Biochemist: A methionine juts from a helix in the middle of this site, with aliphatic neighbours and a polar rim. The target is a carrier domain-containing protein from Campylobacterales, and the binder is a nanobody.

Target: MKINLLKKEEKMETKIIKIASELFESNITIESKIGDVENWDSLGQINLFMAIESDLGLSFDPDDVIANDTIKKIIELIDRNKL

Starting nanobody: QVQLVESGGGLVQAGGSLRLSCAASGRTSSIQFMGWFRQAPGKEREIVGAIFEKYGIEYYADSVRGRVTISRDYAQNTVYLQMNSLKPEDTAVYYCAAAFQPAGGSPRVAKYADYWGQGTQVTVSS

Folding the sequences together gives this model.
Amino acid sequence: MKINLLKKEEKMETKIIKIASELFESNITIESKIGDVENWDSLGQINLFMAIESDLGLSFDPDDVIANDTIKKIIELIDRNKL
Amino acid sequence: QVQLVESGGGLVQAGGSLRLSCAASGRTSSIQFMGWFRQAPGKEREIVGAIFEKYGIEYYADSVRGRVTISRDYAQNTVYLQMNSLKPEDTAVYYCAAAFQPAGGSPRVAKYADYWGQGTQVTVSS
């Protein structure tokens, strides 16, 4: 019988929204995208991915940093790479 | 520690060019961000351009896009800011900045970096 040691892990959506909300000092939702809040411009996009890498121990390619410009896309990218 | 020394500032006529240099020394191998900020009299310090080393991405503020190029010489641990088609509104003190890790807070504000140079004055006359 296998024990699922990941039961306490937060949903990825919750983690990403928390990181983005703290970085941009704004209310962020799964539908939020680049440009929706003051600090989320092209520089903020790069900073968001760097914060996600630091907080979650992940690594992203430069093309993915540029291309995934909504919270939903970021979550989908991460979920795709976990499989 | 990291030390940053800027040079290359000066007086230039509108439409002219300048190349700023930032020599880094000390524990530079872990730097993930190097960039240029500027501060005009009575204004907040603002980012001009940066290199994000991990991604190899160059960033430029909209106010200078197309007129400015950032580059790095790894052998000399030096970052350059080539500025072309200079305008009087580019007049400012220019600061080199570096960080080991992503800084918290607003990405447009000078709280972004861990190390700063002393600045070099650029004055663009009409």

Structural biologist: That is the target's Met50, numbering sequentially along each chain with no antibody scheme. The nanobody's CDR2 covers it and the nearby Leu43 and Ile46, while CDR3 reaches target Asp41 and Asn47. Every structure here is computed, and every binding verdict comes from those models, with nothing measured.

Biochemist: Mutations are all in the nanobody, whose starting sequence is our first incumbent. Does Y55Q/S106T undermine what it does well?

Structural biologist: Yes, severely, the prediction says. CDR2's Tyr55 lies against target Ile46, Met50, Pro62 and Val65 and hydrogen-bonds to Glu53, whereas CDR3's Ser106 only grazes target Asn39. The mutant cannot be placed reliably. Losing the ring is the likelier cause, though the mutations aren't separated.

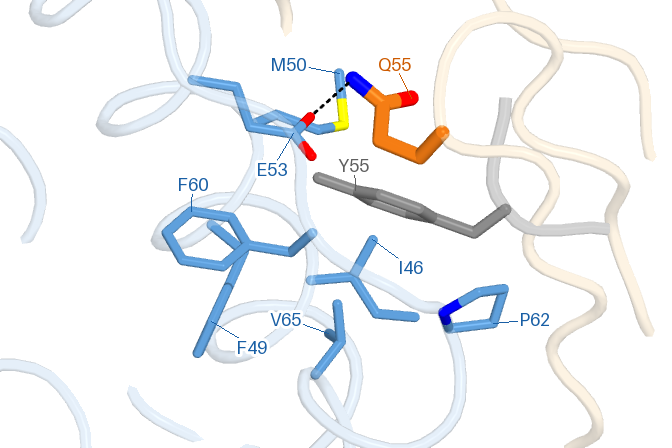
Y55Q, old side chain gray and new orange, with target residues including Ile46, Met50 and Glu53 in blue. These views use one predicted model apiece and draw its polar contacts as dashes; the text goes by what most predictions agree on, which may be fewer bonds.

Biochemist: Is F52L/Y112F predicted to improve on the incumbent?

Structural biologist: No, it is a long step backward, with no dependable docking. Leucine offers less surface than CDR2's Phe52 spreads over target Leu43, Ile46 and Met50. Phenylalanine lacks the hydroxyl that links CDR3's Tyr112 to target Asn47. Either could matter.

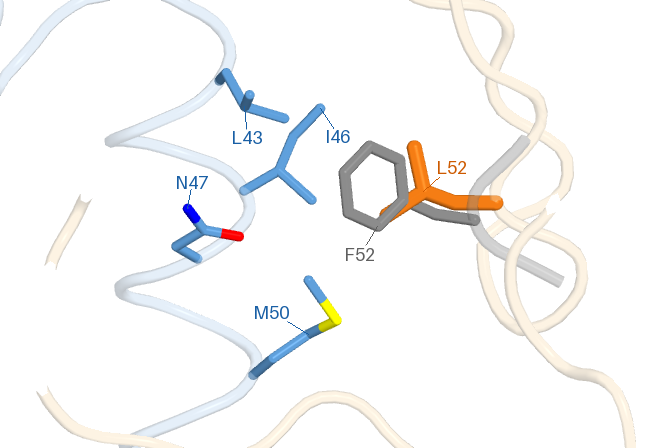
F52L beside target Leu43, Ile46, Asn47 and Met50.

Biochemist: Does Y59L/R108A lose affinity?

Structural biologist: Yes, predicted affinity falls. CDR2's Tyr59 rests on target Ser42 and Leu43, and CDR3's Arg108 forms a salt bridge with target Asp41. The mutant gives up both ring and charge, and its position is too uncertain to apportion blame.

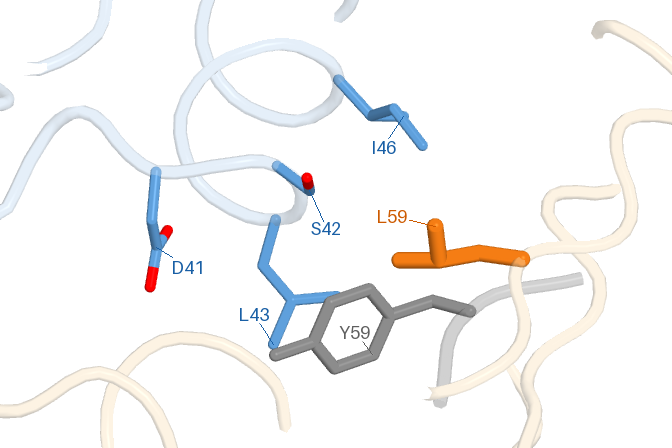
Y59L near target Asp41, Ser42, Leu43 and Ile46.

Biochemist: Does P102S/Y112D disrupt association?

Structural biologist: No, modelled association is about the same. In CDR3, Pro102 touches target Met50 and Tyr112 meets target Asn47, and neither replacement keeps a consistent contact. Those interactions seem dispensable here, which shifts suspicion for the F52L/Y112F result toward losing Phe52. The incumbent stays.

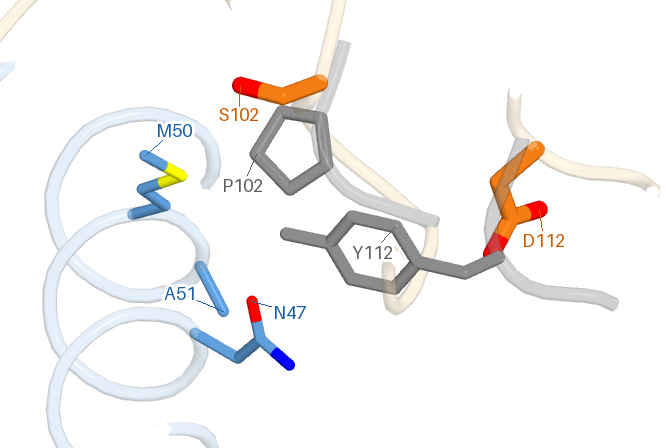
P102S/Y112D with target Asn47, Met50 and Ala51.

Biochemist: Up, down or flat: binding after Y55R/P102N?

Structural biologist: Far down in the prediction, with no trustworthy arrangement of the pair. Arginine might seem a partner for target Glu53, but it puts a flexible, charged chain where Tyr55 covers mostly nonpolar surface. Since position 102 has tolerated serine, I suspect the arginine more than the asparagine.

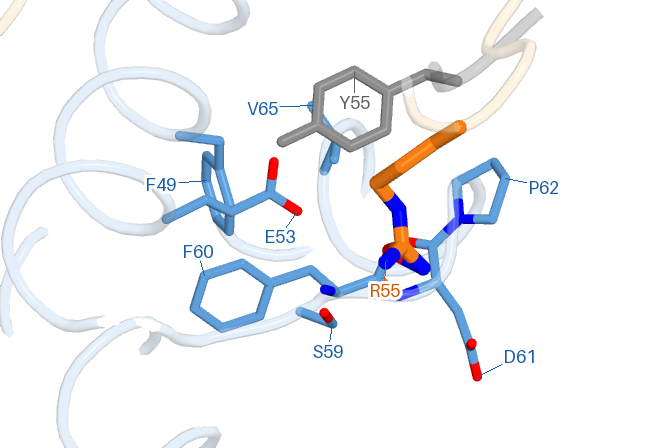
Y55R among target Phe49, Glu53, Pro62 and Val65.

Biochemist: Does F52W/Y59V hold the target more tightly?

Structural biologist: Seemingly not; its predicted grip loosens, and no convincing pose emerges. Tryptophan may crowd Phe52's place against target Leu43, Ile46 and Met50, or valine may be too short to replace Tyr59 over target Ser42 and Leu43.

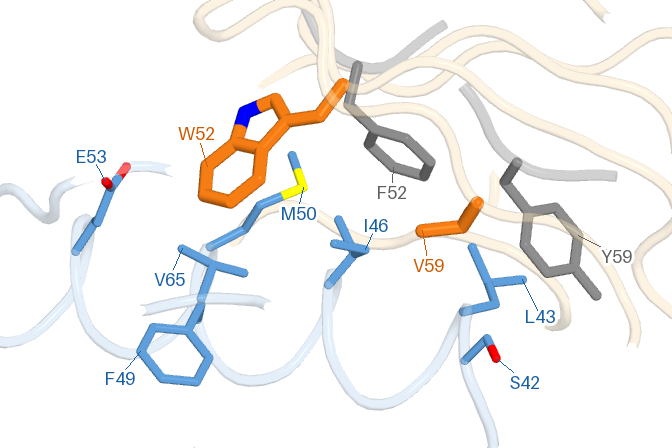
F52W/Y59V with target Ser42, Leu43, Ile46 and Met50.

Biochemist: Does I57L/P107A undermine the incumbent's strengths?

Structural biologist: No, it builds on them, with a large predicted gain. CDR2's Leu57 meets the same target residues as isoleucine: Ile46, Pro62, Val65 and Ile66. In CDR3, Pro107 lay on target Leu43, but Ala107 sits against Glu38.

The nanobody shifts, and its framework Ile47 leaves target Leu43. Phe52 now reaches target Asn47, while the backbones of Gly104 and Gly105 hydrogen-bond to target Asn47 and Asn39 respectively. Removing proline's constraint may let CDR3 settle, though leucine's different branching could contribute. This is the new incumbent.

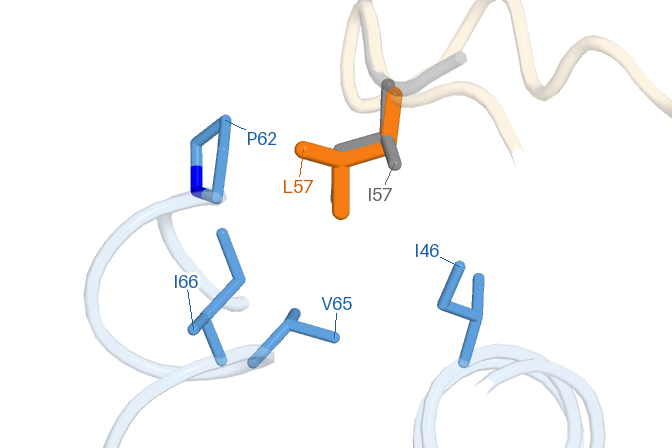
I57L against target Ile46, Pro62, Val65 and Ile66.

Biochemist: Is G104P/A107L a predicted improvement on that?

Structural biologist: No, a major step backward. Pro104 loses glycine's backbone bond to target Asn47, and Leu107 leaves target Glu38 for Leu23 and Asn47. The nanobody moves: its Ile47 regains target Leu43, but Gln32 loses target Met50 and Phe52 loses target Asn47. Either mutation could be displacing the loop.

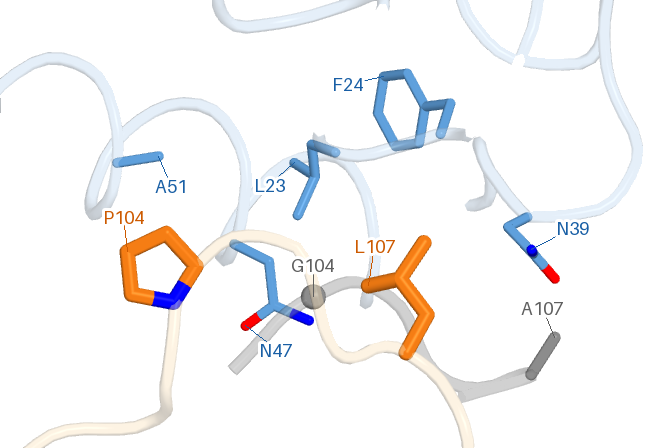
G104P/A107L near target Leu23, Asn39 and Asn47, with the old binder laid onto the new pose.

Biochemist: Does Q32L/A107L lose affinity?

Structural biologist: Yes, a great deal of predicted affinity. CDR1's Leu32 touches target Met50 as glutamine does, but Leu107 finds no stable partner in place of target Glu38. The pose shifts, breaking the backbone bonds from Gly104 and Gly105 and Phe52's contact with target Asn47. Bulk at 107 is the common suspect.

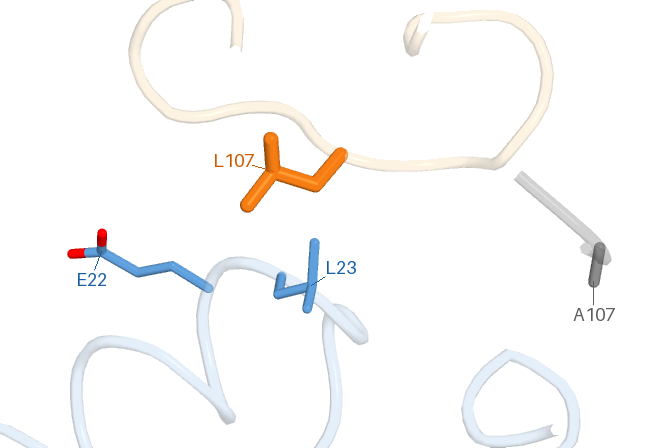
A107L near target Glu22 and Leu23, with the old binder laid onto the new pose.

Biochemist: Does Q32L/Y55W disrupt association?

Structural biologist: No, predicted association is essentially unaffected, so the incumbent stands. Leu32 keeps target Met50. Trp55 covers the same patch as tyrosine, which now includes target Phe49, but hydrogen-bonds to the backbone of target Phe60 instead of Glu53. Nanobody Lys54 adds a bond to target Ser59. A large aromatic with a donor seems to suffice at 55.

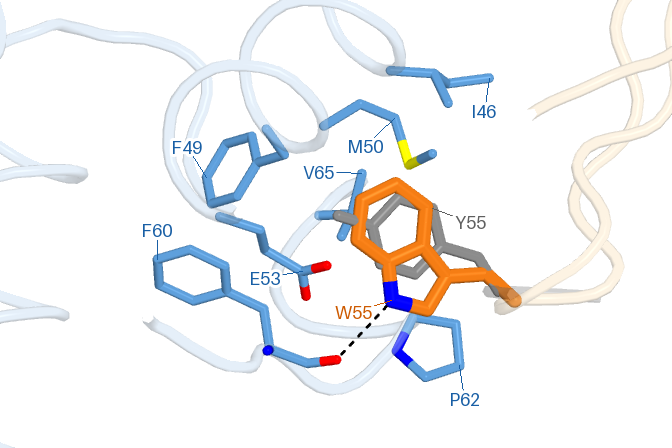
Y55W with target Phe49, Met50, Glu53 and Phe60.

Biochemist: Up, down or flat after Y55W/R108A?

Structural biologist: Flat, as modelled. Trp55 makes the same exchange. In the incumbent, Arg108 pairs with target Glu25 and leans on Asn39; alanine only brushes Asn39, and Gly105 loses a hydrogen bond there. The salt bridge may be worth little, as exposed ones often are. Neither mutation is kept.

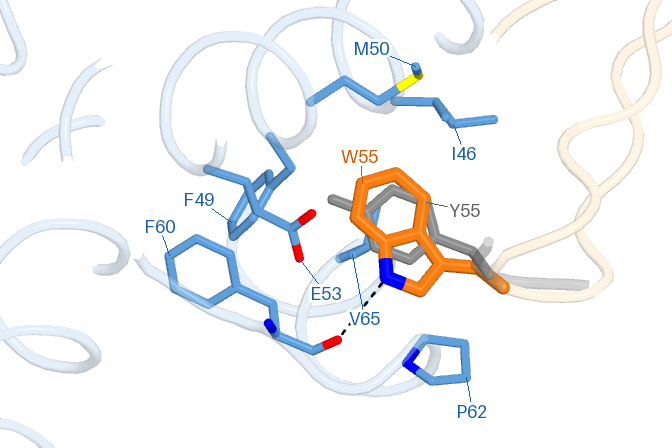
Y55W beside target Ile46, Glu53, Phe60 and Pro62.

Biochemist: Does Q32L/G104P hold on more tightly?

Structural biologist: Seemingly yes, the predicted grip is firmer. Leu32 offers target Met50 a wholly nonpolar neighbour. Pro104 trades glycine's bond to target Asn47 for contact with Asn39, although Gly105 loses a hydrogen bond to that residue. Proline may stiffen the loop usefully, but neither mutation is tested alone. Both enter the incumbent, and their earlier failures beside A107L now point to Leu107.

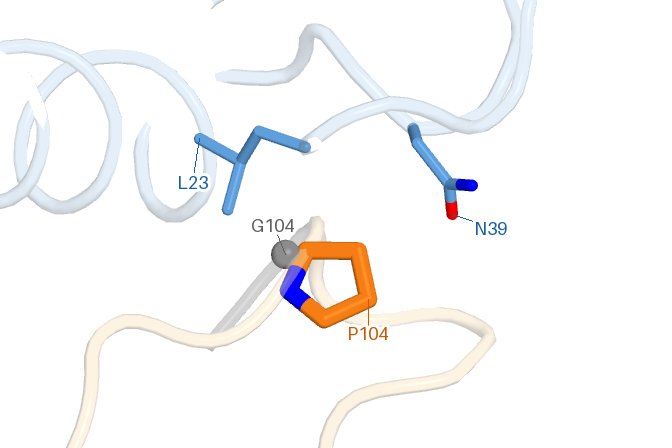
G104P near target Leu23 and Asn39.

Biochemist: Does E58T/A107L undermine this incumbent?

Structural biologist: Yes, badly, in the model. CDR2's Glu58 only skims target Ile46, so threonine forfeits little direct contact. Leu107 swaps target Glu38 for Leu43, while Pro104 and Gly105 lose target Asn39 and Phe52 loses target Asn47. A new hydrophobic contact apparently cannot repay unseating the loop.

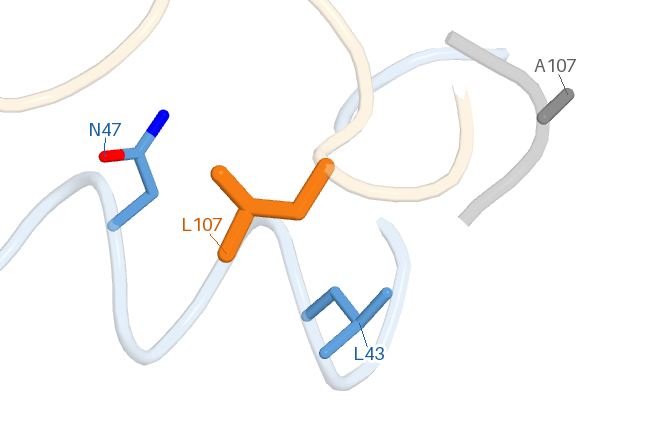
A107L with target Leu43 and Asn47, the old binder laid onto the new pose.

Biochemist: Is F33L/R108A expected to be an improvement?

Structural biologist: No, a step backward. CDR1's Phe33 hardly reaches target Asn47, and leucine only grazes Asn47 and Leu43. Ala108 loses the salt bridge to target Glu25, while Pro104's backbone gains a bond to target Asn47. R108A was tolerated in the previous incumbent, so I lean toward F33L, though its slight contacts don't explain why.

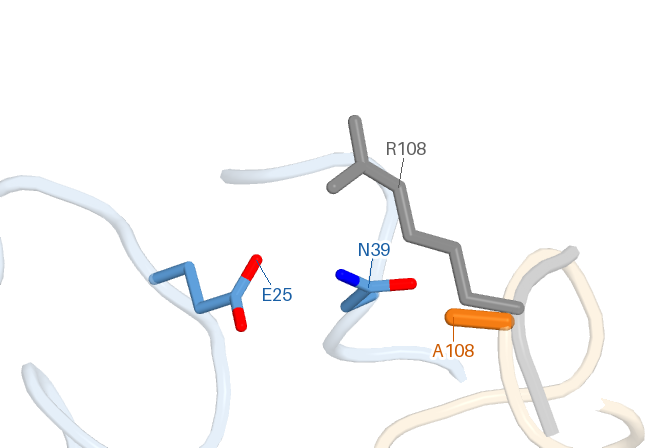
R108A near target Glu25 and Asn39.

Biochemist: Does P104S/S106T lose affinity?

Structural biologist: Yes, the predicted loss is large. Pro104 rests on target Asn39, and Ser106 hydrogen-bonds to target Asp41 through both backbone and side chain. Their replacements end up loosely near target Asp55. As the pose moves, Leu57 leaves target Pro62 and Val65, and Phe52 leaves target Asn47. Lost rigidity or threonine's extra methyl could be responsible.

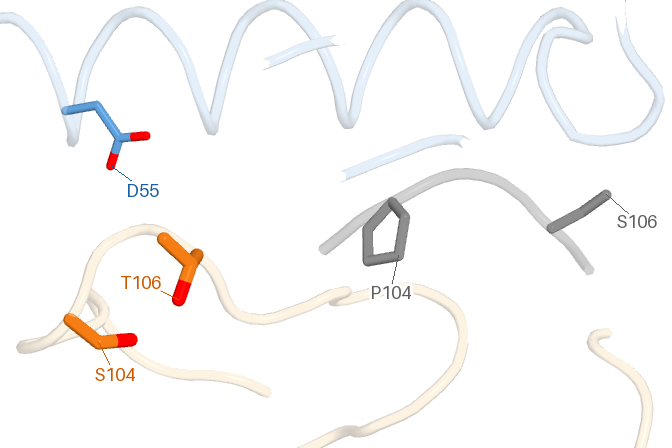
P104S/S106T near target Asp55, with the old binder laid onto the new pose.

Biochemist: Does Y55W/A107L disrupt association?

Structural biologist: Yes, predicted association is severely disrupted. Trp55 keeps its patch, again bonding to target Phe60, but Leu107 moves from target Glu38 to Leu23. The nanobody shifts, Phe52 and Ala103 lose target Asn47, and Pro102 loses target Ala51. Leucine at 107 again looks responsible.

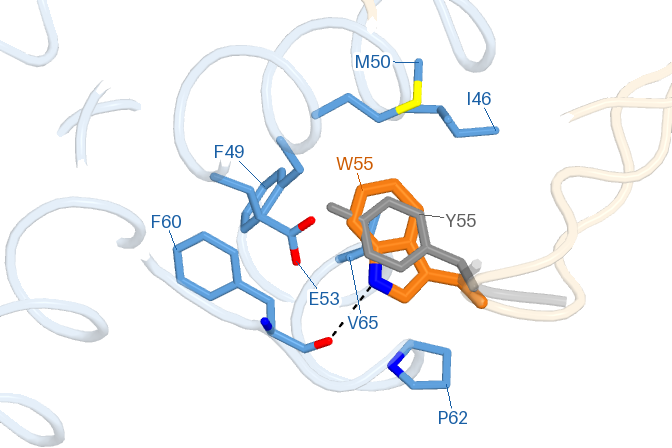
Y55W among target Ile46, Met50, Phe60 and Val65.

Biochemist: Up, down or flat after F33L/Y55W?

Structural biologist: Sharply down, by prediction. Trp55 makes its usual contacts, but Leu33 has no lasting one, and neighbouring Leu32 loses target Met50. Both F33L mutants fare worse, so Phe33 may support the binding loops from within. Tryptophan could also be less welcome in this incumbent.

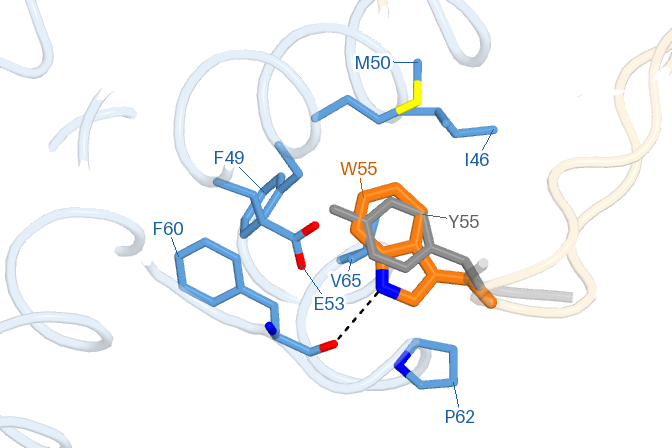
Y55W facing target Phe49, Met50, Glu53 and Phe60.

Biochemist: Which design comes out best, and what does this target want?

Structural biologist: The best is Q32L/I57L/G104P/P107A, predicted to bind far better than the start, with a confidently modelled interface: QVQLVESGGGLVQAGGSLRLSCAASGRTSSILFMGWFRQAPGKEREIVGAIFEKYGLEYYADSVRGRVTISRDYAQNTVYLQMNSLKPEDTAVYYCAAAFQPAPGSARVAKYADYWGQGTQVTVSS

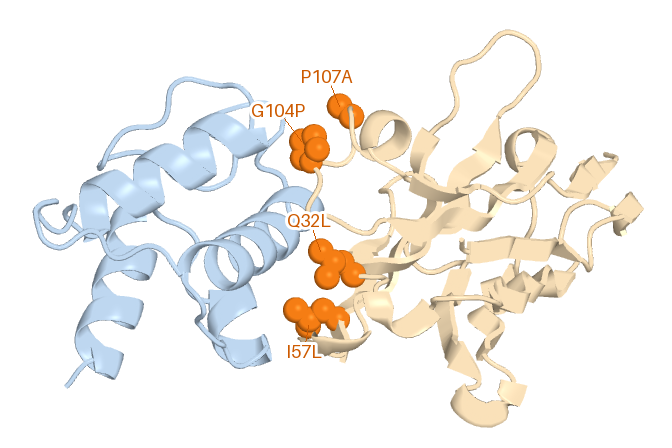
The whole final complex, target pale blue and binder pale orange, with side chains that differ from the start as orange spheres.

Structural biologist: The predictions favor broad nonpolar coverage by CDR2: Phe52 over target Leu43, Ile46 and Met50, Leu57 against target Pro62, Val65 and Ile66, and Tyr59 on target Ser42 and Leu43. Position 55 suits a large aromatic that can donate a hydrogen bond, and Leu32 adds cover on target Met50.

At the polar rim they favor a compact CDR3, with Pro104 and Gly105 against target Asn39, Ser106 bonded to target Asp41, and a small Ala107 beside target Glu38. Arg108's salt bridge seems less important.

They argue against leucine at 107 or 33, glutamine or arginine at 55, and aliphatic replacements for Phe52 or Tyr59, or tryptophan at 52. Because the mutations come in pairs, each preference is an inference, and the best supported is keeping 107 small.